# Side-chain changes in a minibinder against a Thermoprotei protein

The target is the dinitrogenase iron-molybdenum cofactor biosynthesis domain-containing protein from Thermoprotei.

Target sequence: MSRYVRTLLPTYQPGGLKAKVYPHWRDSPTFTKVCLSKEGVRCVRSFKLASDELLVELIKREGVNYVIALSLSTRALELLTNLGVKVLTGKFSTVEEALRKFKEGKLFLLTLNKVRIGGLPLDP

Starting minibinder sequence: MRRKYLRIIRSNGNFYIIFTDGDRRYDYFAADEEALRATLRSIVREFRLTDRQRERAERIMEEALRQQ

Here is the predicted structure of the unmutated complex.
Amino acid sequence: MSRYVRTLLPTYQPGGLKAKVYPHWRDSPTFTKVCLSKEGVRCVRSFKLASDELLVELIKREGVNYVIALSLSTRALELLTNLGVKVLTGKFSTVEEALRKFKEGKLFLLTLNKVRIGGLPLDP
Amino acid sequence: MRRKYLRIIRSNGNFYIIFTDGDRRYDYFAADEEALRATLRSIVREFRLTDRQRERAERIMEEALRQQ
């Protein structure tokens, strides 16, 4: 098996290369996996997932190397990091734009950095 | 009675969201305004914020958006 990089992105339905990336990881209606080699896109698959447990199983089964997303919780970031998945983010709208930026090195690695500041009350 | 708190920090065009529900804290990252708005909608739904809580959270978000 040659050197494929396997990416997973949260997407609006129906998924695929032309789909918009969904703005928040947790609520994504579908996920798009794209396999990349130096020659280009080698696979594109879309998944509808009902739970976080099924997403973890998908990541392990499909051998996902990278997640590319616009928003996620630090708990999700910790989970992905513990699975050996690197989380990238940046400025993009569609899967194909995100992957173009991935290949161009224009995405950045999201790492854990907690701020110890309390919030403002939402109640009077 | 579980008090809820929110802070949104804007840094280098990104947003860090700190939400507290009682003694439990939930942190989020959002890469841009659209992602921030989606994150807040998710918090409102998941934690069943009242209309007053949602309105206050939206004011906090709008203030964070203006500080750039």
């Amino acid at each position: 098996m040659s050197r494929y990089v396997r990416t997973l992105l949260p997407t609006y339905q129906p998924g695929g290369l032309k789909a918009k990336v969904y703005p928040h990881w947790r609520d994504s209606p579908t996920f798009t996996k794209v396999c990349l080699s130096k020659e280009g896109v080698r696979c594109v698959r879309s998944f509808k997932l009902a739970s976080d447990e099924l997403l973890v199983e998908l990541i392990k089964r499909e051998g996902v190397n990278y997640v590319i997303a616009l928003s996620l919780s630090t708990r999700a970031l910790e989970l992905l990091t513990n699975l050996g998945v690197k989380v990238l983010t940046g400025k993009f709208s569609t899967v194909e734009e995100a992957l173009r930026k991935f290949k161009e090195g224009k995405l950045f690695l999201l790492t854990l950095n907690k701020v110890r500041i309390g919030g403002l009350p939402l109640d009077p | 009675m579980r008090r809820k708190y929110l802070r949104i920090i804007r840094s280098n065009g990104n947003f860090y969201i700190i939400f507290t529900d009682g003694d439990r804290r939930y942190d989020y990252f959002a890469a841009d305004e659209e992602a921030l708005r989606a994150t807040l909608r998710s918090i409102v739904r998941e934690f069943r914020l009242t209309d007053r809580q949602r309105e206050r959270a939206e004011r906090i978000m709008e203030e964070a958006l203006r500080q750039q």

All structures and outcomes described here are computed predictions, and none has been confirmed by experiment.

## 1. Alanine 30 to glutamate

Changing alanine 30 to glutamate in the starting design, the first template, is predicted to be harmful. Ala30, in the binder's third strand, only grazes target Leu70 and Ser71, and the mutant cannot be placed reliably on the target. There may be too little room here for a longer, charged side chain. Alanine stays.

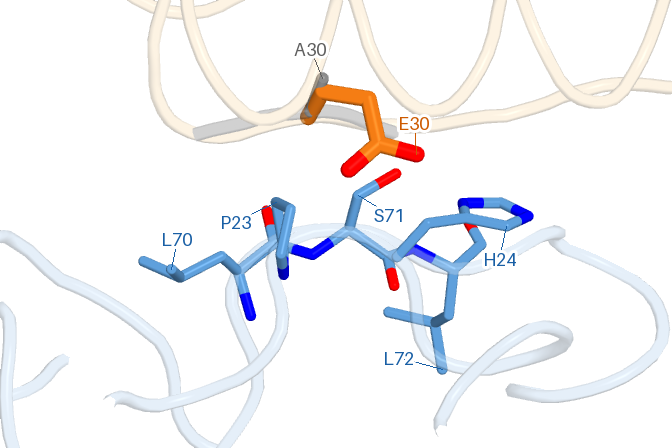
Alanine 30 to glutamate, overlaid on the template's pose near target Leu70 and Ser71, with the old side chain gray, the new one orange and target residues blue. Throughout, dashed lines are the polar contacts of just the one model drawn; the discussion ignores those that don't recur across predictions.

## 2. Serine 42 to glutamine

The change of serine 42 to glutamine, in the binder's first helix, is predicted to be harmless. Serine rests against target His24 and hydrogen bonds to target Asp27, whereas glutamine lies against both without that bond. The hydrogen bond therefore seems dispensable, but with no gain the template is kept.

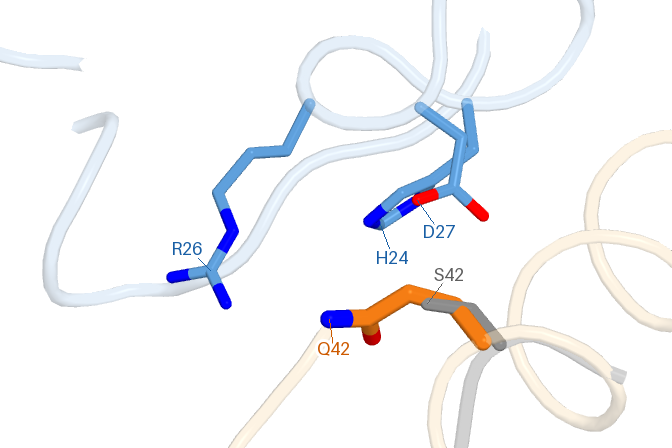
Serine 42 to glutamine, beside target His24, Arg26 and Asp27.

## 3. Alanine 31 to valine and glutamate 34 to arginine

This mutant combines alanine 31 to valine with glutamate 34 to arginine and is expected to bind about as well as the template. In the loop after the third strand, Val31 preserves the backbone hydrogen bond and packing with target Leu70, adds contact with Gly90 and loses a hydrogen bond to Lys91. Binder position 34, in the first helix, only skims the target with either charge, which may explain its tolerance. Neither change is retained.

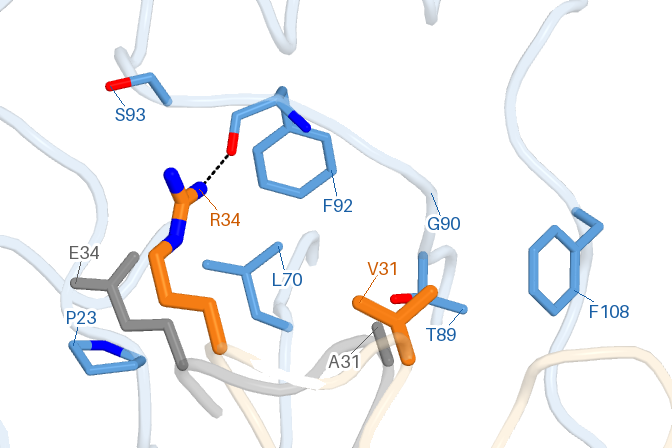
Alanine 31 to valine and glutamate 34 to arginine, with target Pro23, Leu70, Gly90 and Phe92.

## 4. Arginine 2 to serine

No difference in binding is predicted on changing arginine 2 to serine. Neither residue makes a lasting contact with the target from this loop at the binder's amino terminus, and the template remains as it is.

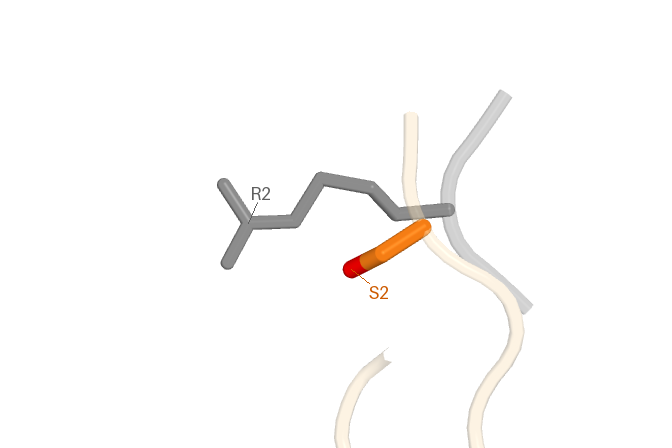
Arginine 2 to serine, with no target residue close enough to draw.

## 5. Alanine 35 to leucine

The alanine 35 to leucine mutant is expected to be a weaker binder. Ala35 sits in the first helix against target Leu70, and with leucine no dependable arrangement of the complex emerges. Both side chains are nonpolar, so size is the likely problem: a methyl group can fit where a branched chain would push the helix away. The change is discarded.

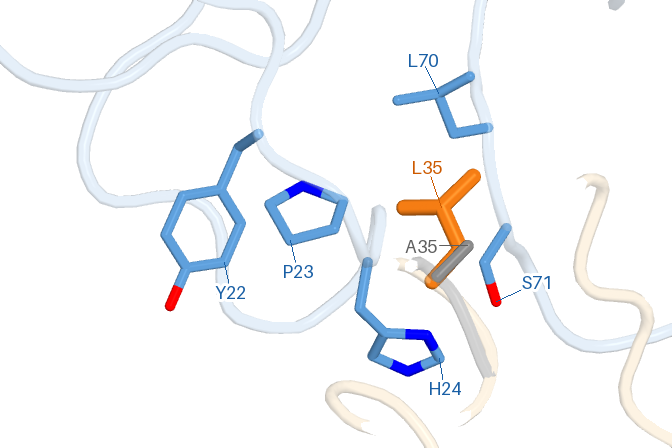
Alanine 35 to leucine, overlaid on the template's pose near target Pro23, His24 and Leu70.

## 6. Tyrosine 28 to leucine

Changing tyrosine 28 to leucine is predicted to be harmful. The tyrosine projects from the third strand onto target His24 and Ser73, while the mutant's position on the target is uncertain. Leucine probably lacks the reach and flat face that let the aromatic ring cover both residues. The template keeps Tyr28.

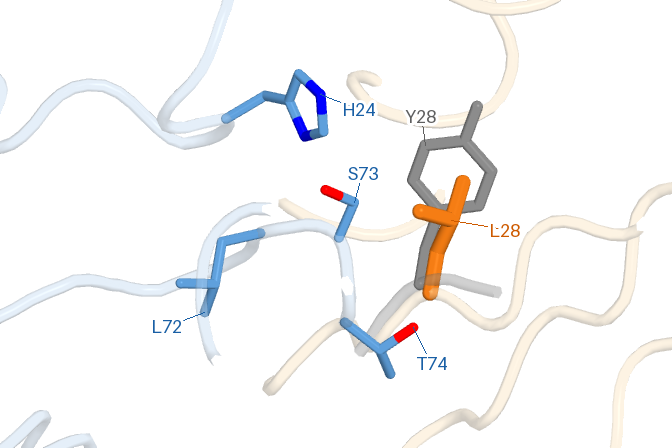
Tyrosine 28 to leucine, overlaid on the template's pose beside target His24 and Ser73.

## 7. Glutamate 46 to asparagine

The change of glutamate 46 to asparagine, in the first helix, is predicted to be helpful. Glutamate forms a salt bridge with target Arg26, whereas the shorter, neutral asparagine only brushes target Arg26 and Asp27. Elsewhere, binder Tyr16 gains packing against target Thr74 and Val115. That packing may outweigh the lost charge pair, although the local contacts do not explain the gain. This mutant becomes the template.

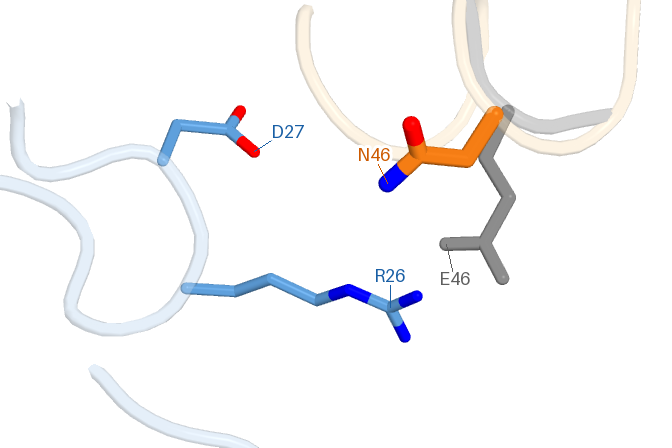
Glutamate 46 to asparagine, near target Arg26 and Asp27.

## 8. Alanine 35 to arginine

Changing alanine 35 to arginine is expected to give a much weaker binder. Where alanine fits against target Leu70, arginine leaves the complex without a well-defined structure. Together with the leucine mutant, this suggests that the site needs a small residue, and burying a charge may add to the cost of bulk. Ala35 is retained.

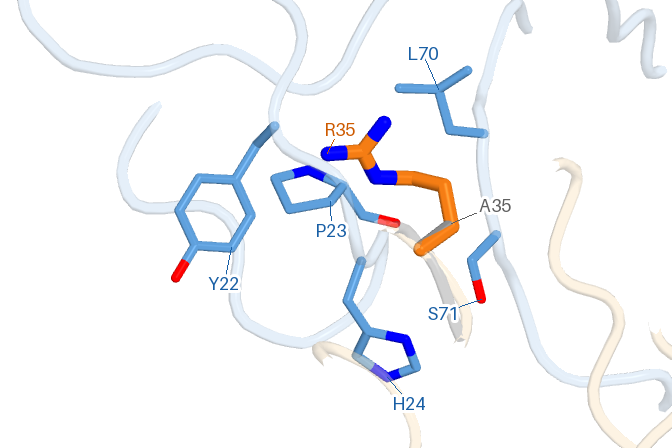
Alanine 35 to arginine, overlaid on the template's pose near target Tyr22, Pro23 and Leu70.

## 9. Aspartate 27 to asparagine

In the binder's third strand, aspartate 27 to asparagine is predicted to be harmless. Asparagine keeps the backbone pairing and packing with target Thr74, although a further hydrogen bond to that residue disappears. Binder Gly13 gains a hydrogen bond to target Lys91, while binder Arg7 and Tyr16 lose some packing. The negative charge appears unnecessary, but the change is not carried forward.

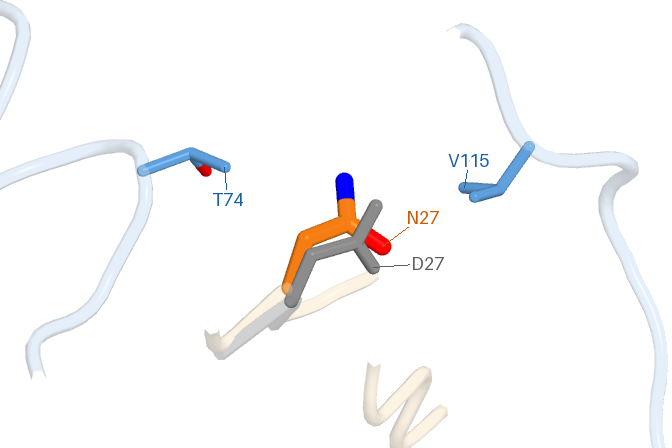
Binder aspartate 27 to asparagine, beside target Thr74 and Val115.

## 10. Leucine 6 to methionine and phenylalanine 29 to aspartate

Together, leucine 6 to methionine and phenylalanine 29 to aspartate are predicted to be very harmful. In the template, Leu6 of the first strand pairs its backbone with target Leu120 and touches Leu122. Phe29 of the third strand pairs with target Leu72 and sets its ring against Thr89, Phe108 and Leu110.

The mutant has no reliable bound arrangement. Placing a carboxylate on that largely hydrophobic patch is the more plausible cause, since methionine resembles leucine, but neither change is tested alone. Both are dropped.

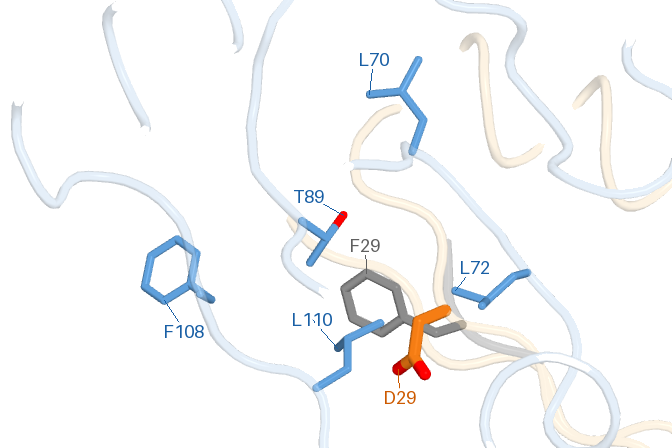
Phenylalanine 29 to aspartate, with target Leu72, Thr89, Phe108 and Leu110.

## 11. Aspartate 32 to threonine

The aspartate 32 to threonine mutant is expected to be a much stronger binder. Asp32, in the loop after the third strand, has no stable contact with the target, and threonine only lightly meets target Leu70, Gly90 and Lys91. Around it, binder Gly13 gains a backbone hydrogen bond to target Lys91, and binder Glu34 and Ala35 settle against target Pro23, while binder Tyr16 and Asp27 lose packing.

Threonine's own contacts hardly account for so large an effect. Removing the charge or adding a branched side chain may help the loop and adjoining helix seat themselves. This mutant becomes the template.

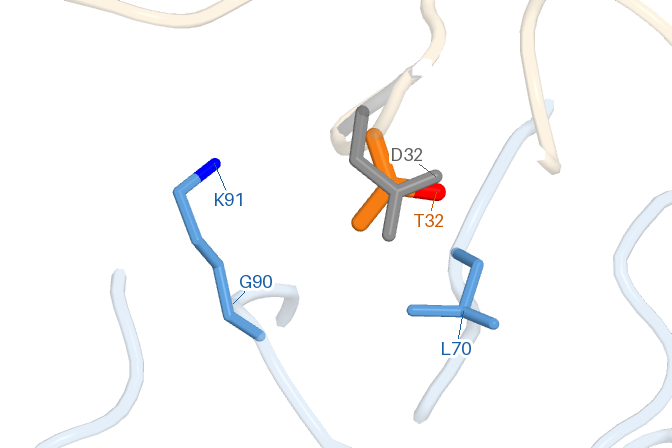
Aspartate 32 to threonine, near target Leu70, Gly90 and Lys91.

## 12. Arginine 7 to leucine and arginine 56 to serine

A much weaker binder is expected when arginine 7 to leucine accompanies arginine 56 to serine. Arg7, in the first strand, lies along target Ile117 and Leu120 and hydrogen bonds to the backbone of Gly118, whereas leucine scarcely reaches this segment. In the binder's second helix, Ser56 still touches target Leu122, and its hydrogen bond goes to that residue's backbone instead of Pro121's.

The loss of arginine's reach and hydrogen bonding at position 7 could explain the result, but the two effects cannot be separated. Both arginines stay.

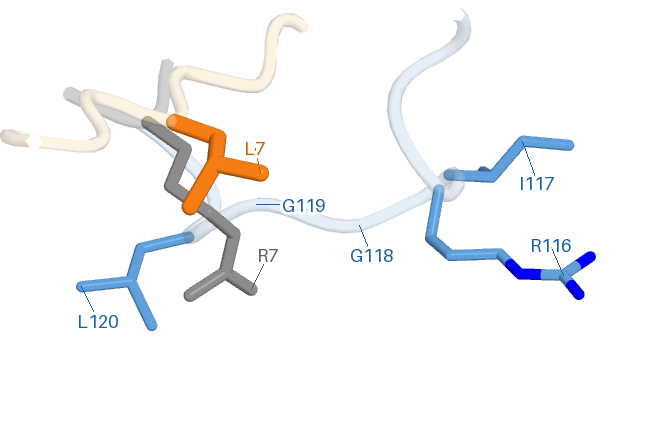
Arginine 7 to leucine, beside target Ile117, Gly118 and Leu120.

## 13. Asparagine 46 to glutamate and glutamine 53 to phenylalanine

Combining asparagine 46 to glutamate with glutamine 53 to phenylalanine is predicted to be helpful. Asn46 has no persistent partner, while the restored glutamate forms salt bridges with target Arg26 and Arg75. In the second helix, Gln53 contacts target Leu122 and Asp123, but phenylalanine holds neither. The binder also shifts: its Tyr16 meets target Val115 and Gly118, and its Tyr26 meets target Arg75, as its Lys4 and Tyr5 lose contacts with the target's tail.

Because removing Glu46 is favorable in mutant 7, its value probably depends on the surrounding sequence and pose. Neither change can take the credit alone, and both enter the template.

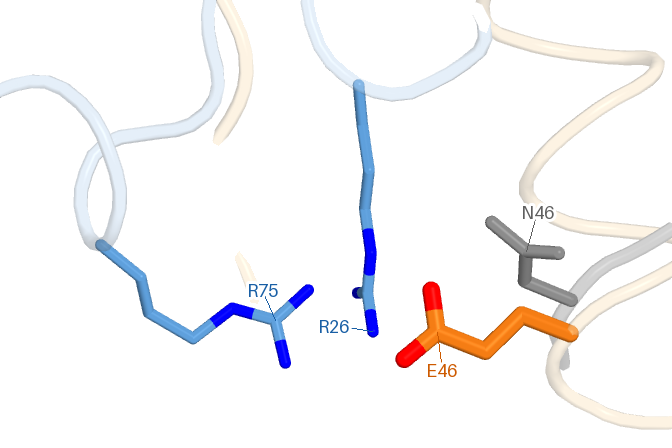
Asparagine 46 to glutamate, with target Arg26 and Arg75.

## 14. Serine 42 to proline

Changing serine 42 to proline is predicted to be very harmful. In this template the serine hydrogen bonds to target His24, which proline merely touches, and binder Tyr26 and Glu46 both lose hold of target Arg75. Since glutamine is tolerated here in the starting design, the likely cause is distortion of the first helix by proline, which has no backbone amide hydrogen. Serine is kept.

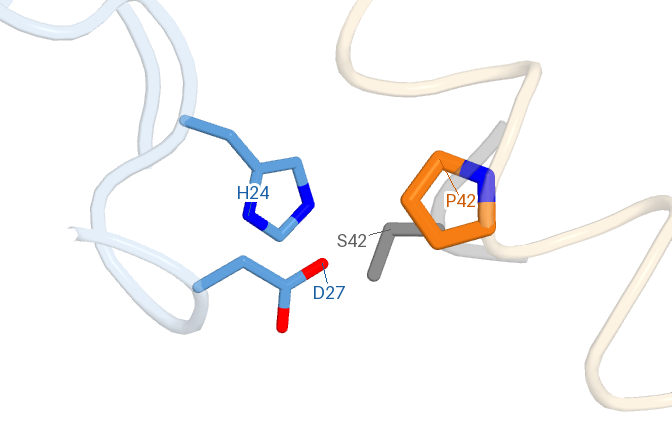
Serine 42 to proline, beside target His24 and Asp27.

## 15. Aspartate 27 to leucine

The binder change aspartate 27 to leucine is predicted to be harmless. Leucine preserves the backbone hydrogen bonds and packing with target Thr74 and also reaches Arg116, while binder Glu46 loses its salt bridge to target Arg26. As with asparagine, the backbone seems to matter more here than the side chain. The template is unchanged.

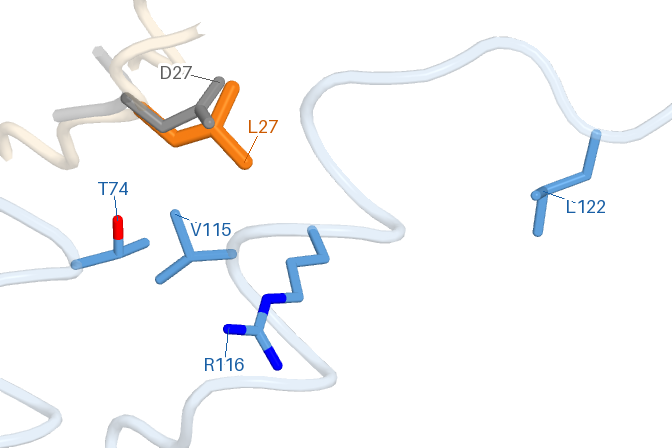
Binder aspartate 27 to leucine, near target Thr74, Val115 and Arg116.

## 16. Tyrosine 5 to threonine

The tyrosine 5 to threonine mutant is expected to bind much like the template. This first-strand position lies against the target's tail in the starting design, but in the shifted pose neither residue keeps a contact. The change is not adopted.

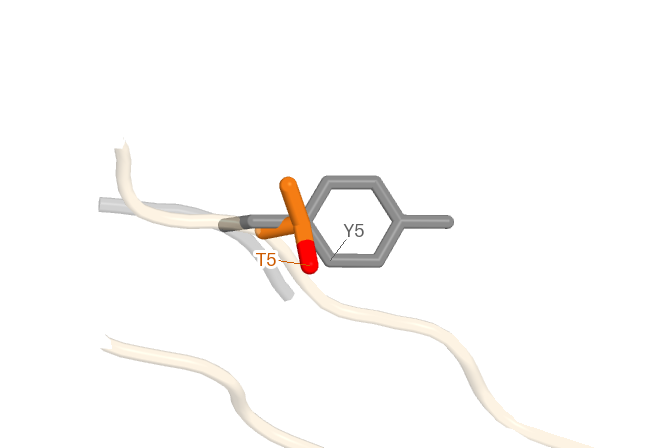
Tyrosine 5 to threonine, with no target residue near enough to show.

## 17. Glutamine 67 to arginine

Changing glutamine 67 to arginine is predicted to be neutral. Neither side chain engages the target from the binder's carboxyl-terminal loop, so the added charge has no evident partner. Glutamine stays.

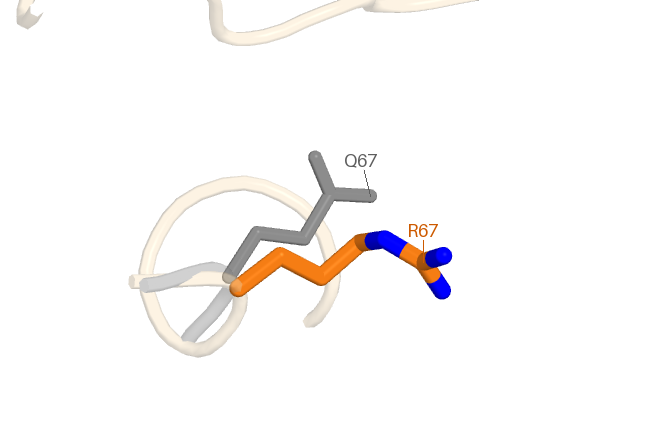
Glutamine 67 to arginine, with no target residue within drawing range.

## The resulting design and the target's preferences

The best design overall is mutant 13, which is expected to be a much stronger binder than the starting design. It carries aspartate 32 to threonine and glutamine 53 to phenylalanine, with position 46 back at its original glutamate.

Final sequence: MRRKYLRIIRSNGNFYIIFTDGDRRYDYFAATEEALRATLRSIVREFRLTDRFRERAERIMEEALRQQ

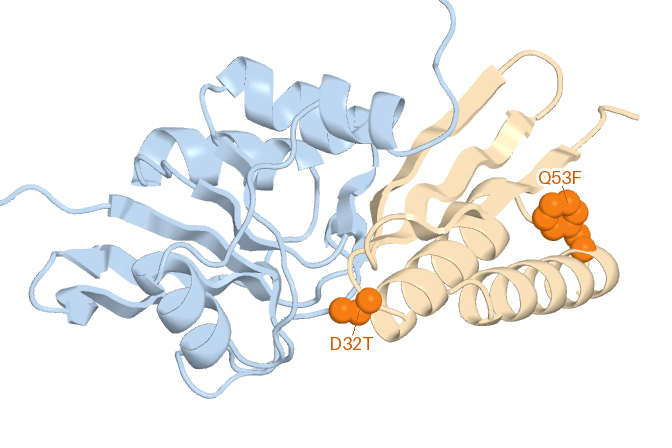
The final complex, with the target pale blue, the binder pale orange and the side chains that differ from the start as orange spheres.

The predictions favor a binder whose third strand and following loop pair, through the backbone at positions 27, 29 and 31, with target Thr74, Leu72 and Leu70. Binder position 27 accepts acidic, amide or aliphatic side chains, but position 28 prefers tyrosine to leucine. Position 29 appears to need a large hydrophobic group for target Thr89, Phe108 and Leu110, although that inference rests on a double mutant. At binder position 32, threonine is strongly favored over aspartate.

Along the first helix, the modelled interface favors a small residue at position 35 against target Leu70, and a polar one such as serine or glutamine at 42 against target His24. Binder Arg45 complements target Asp27, and binder Glu46 pairs with target Arg26 and Arg75, though glutamate is not preferred in every context. Binder Ile9, Tyr16 and Ile18 supply nonpolar and aromatic surface for the target's tail.

The predictions argue against bulk at position 35, proline at 42, the pairing of Met6 with Asp29, and the joint loss of Arg7 and Arg56. They suggest little benefit from changes at positions 2, 5 and 67, which lie outside the final interface.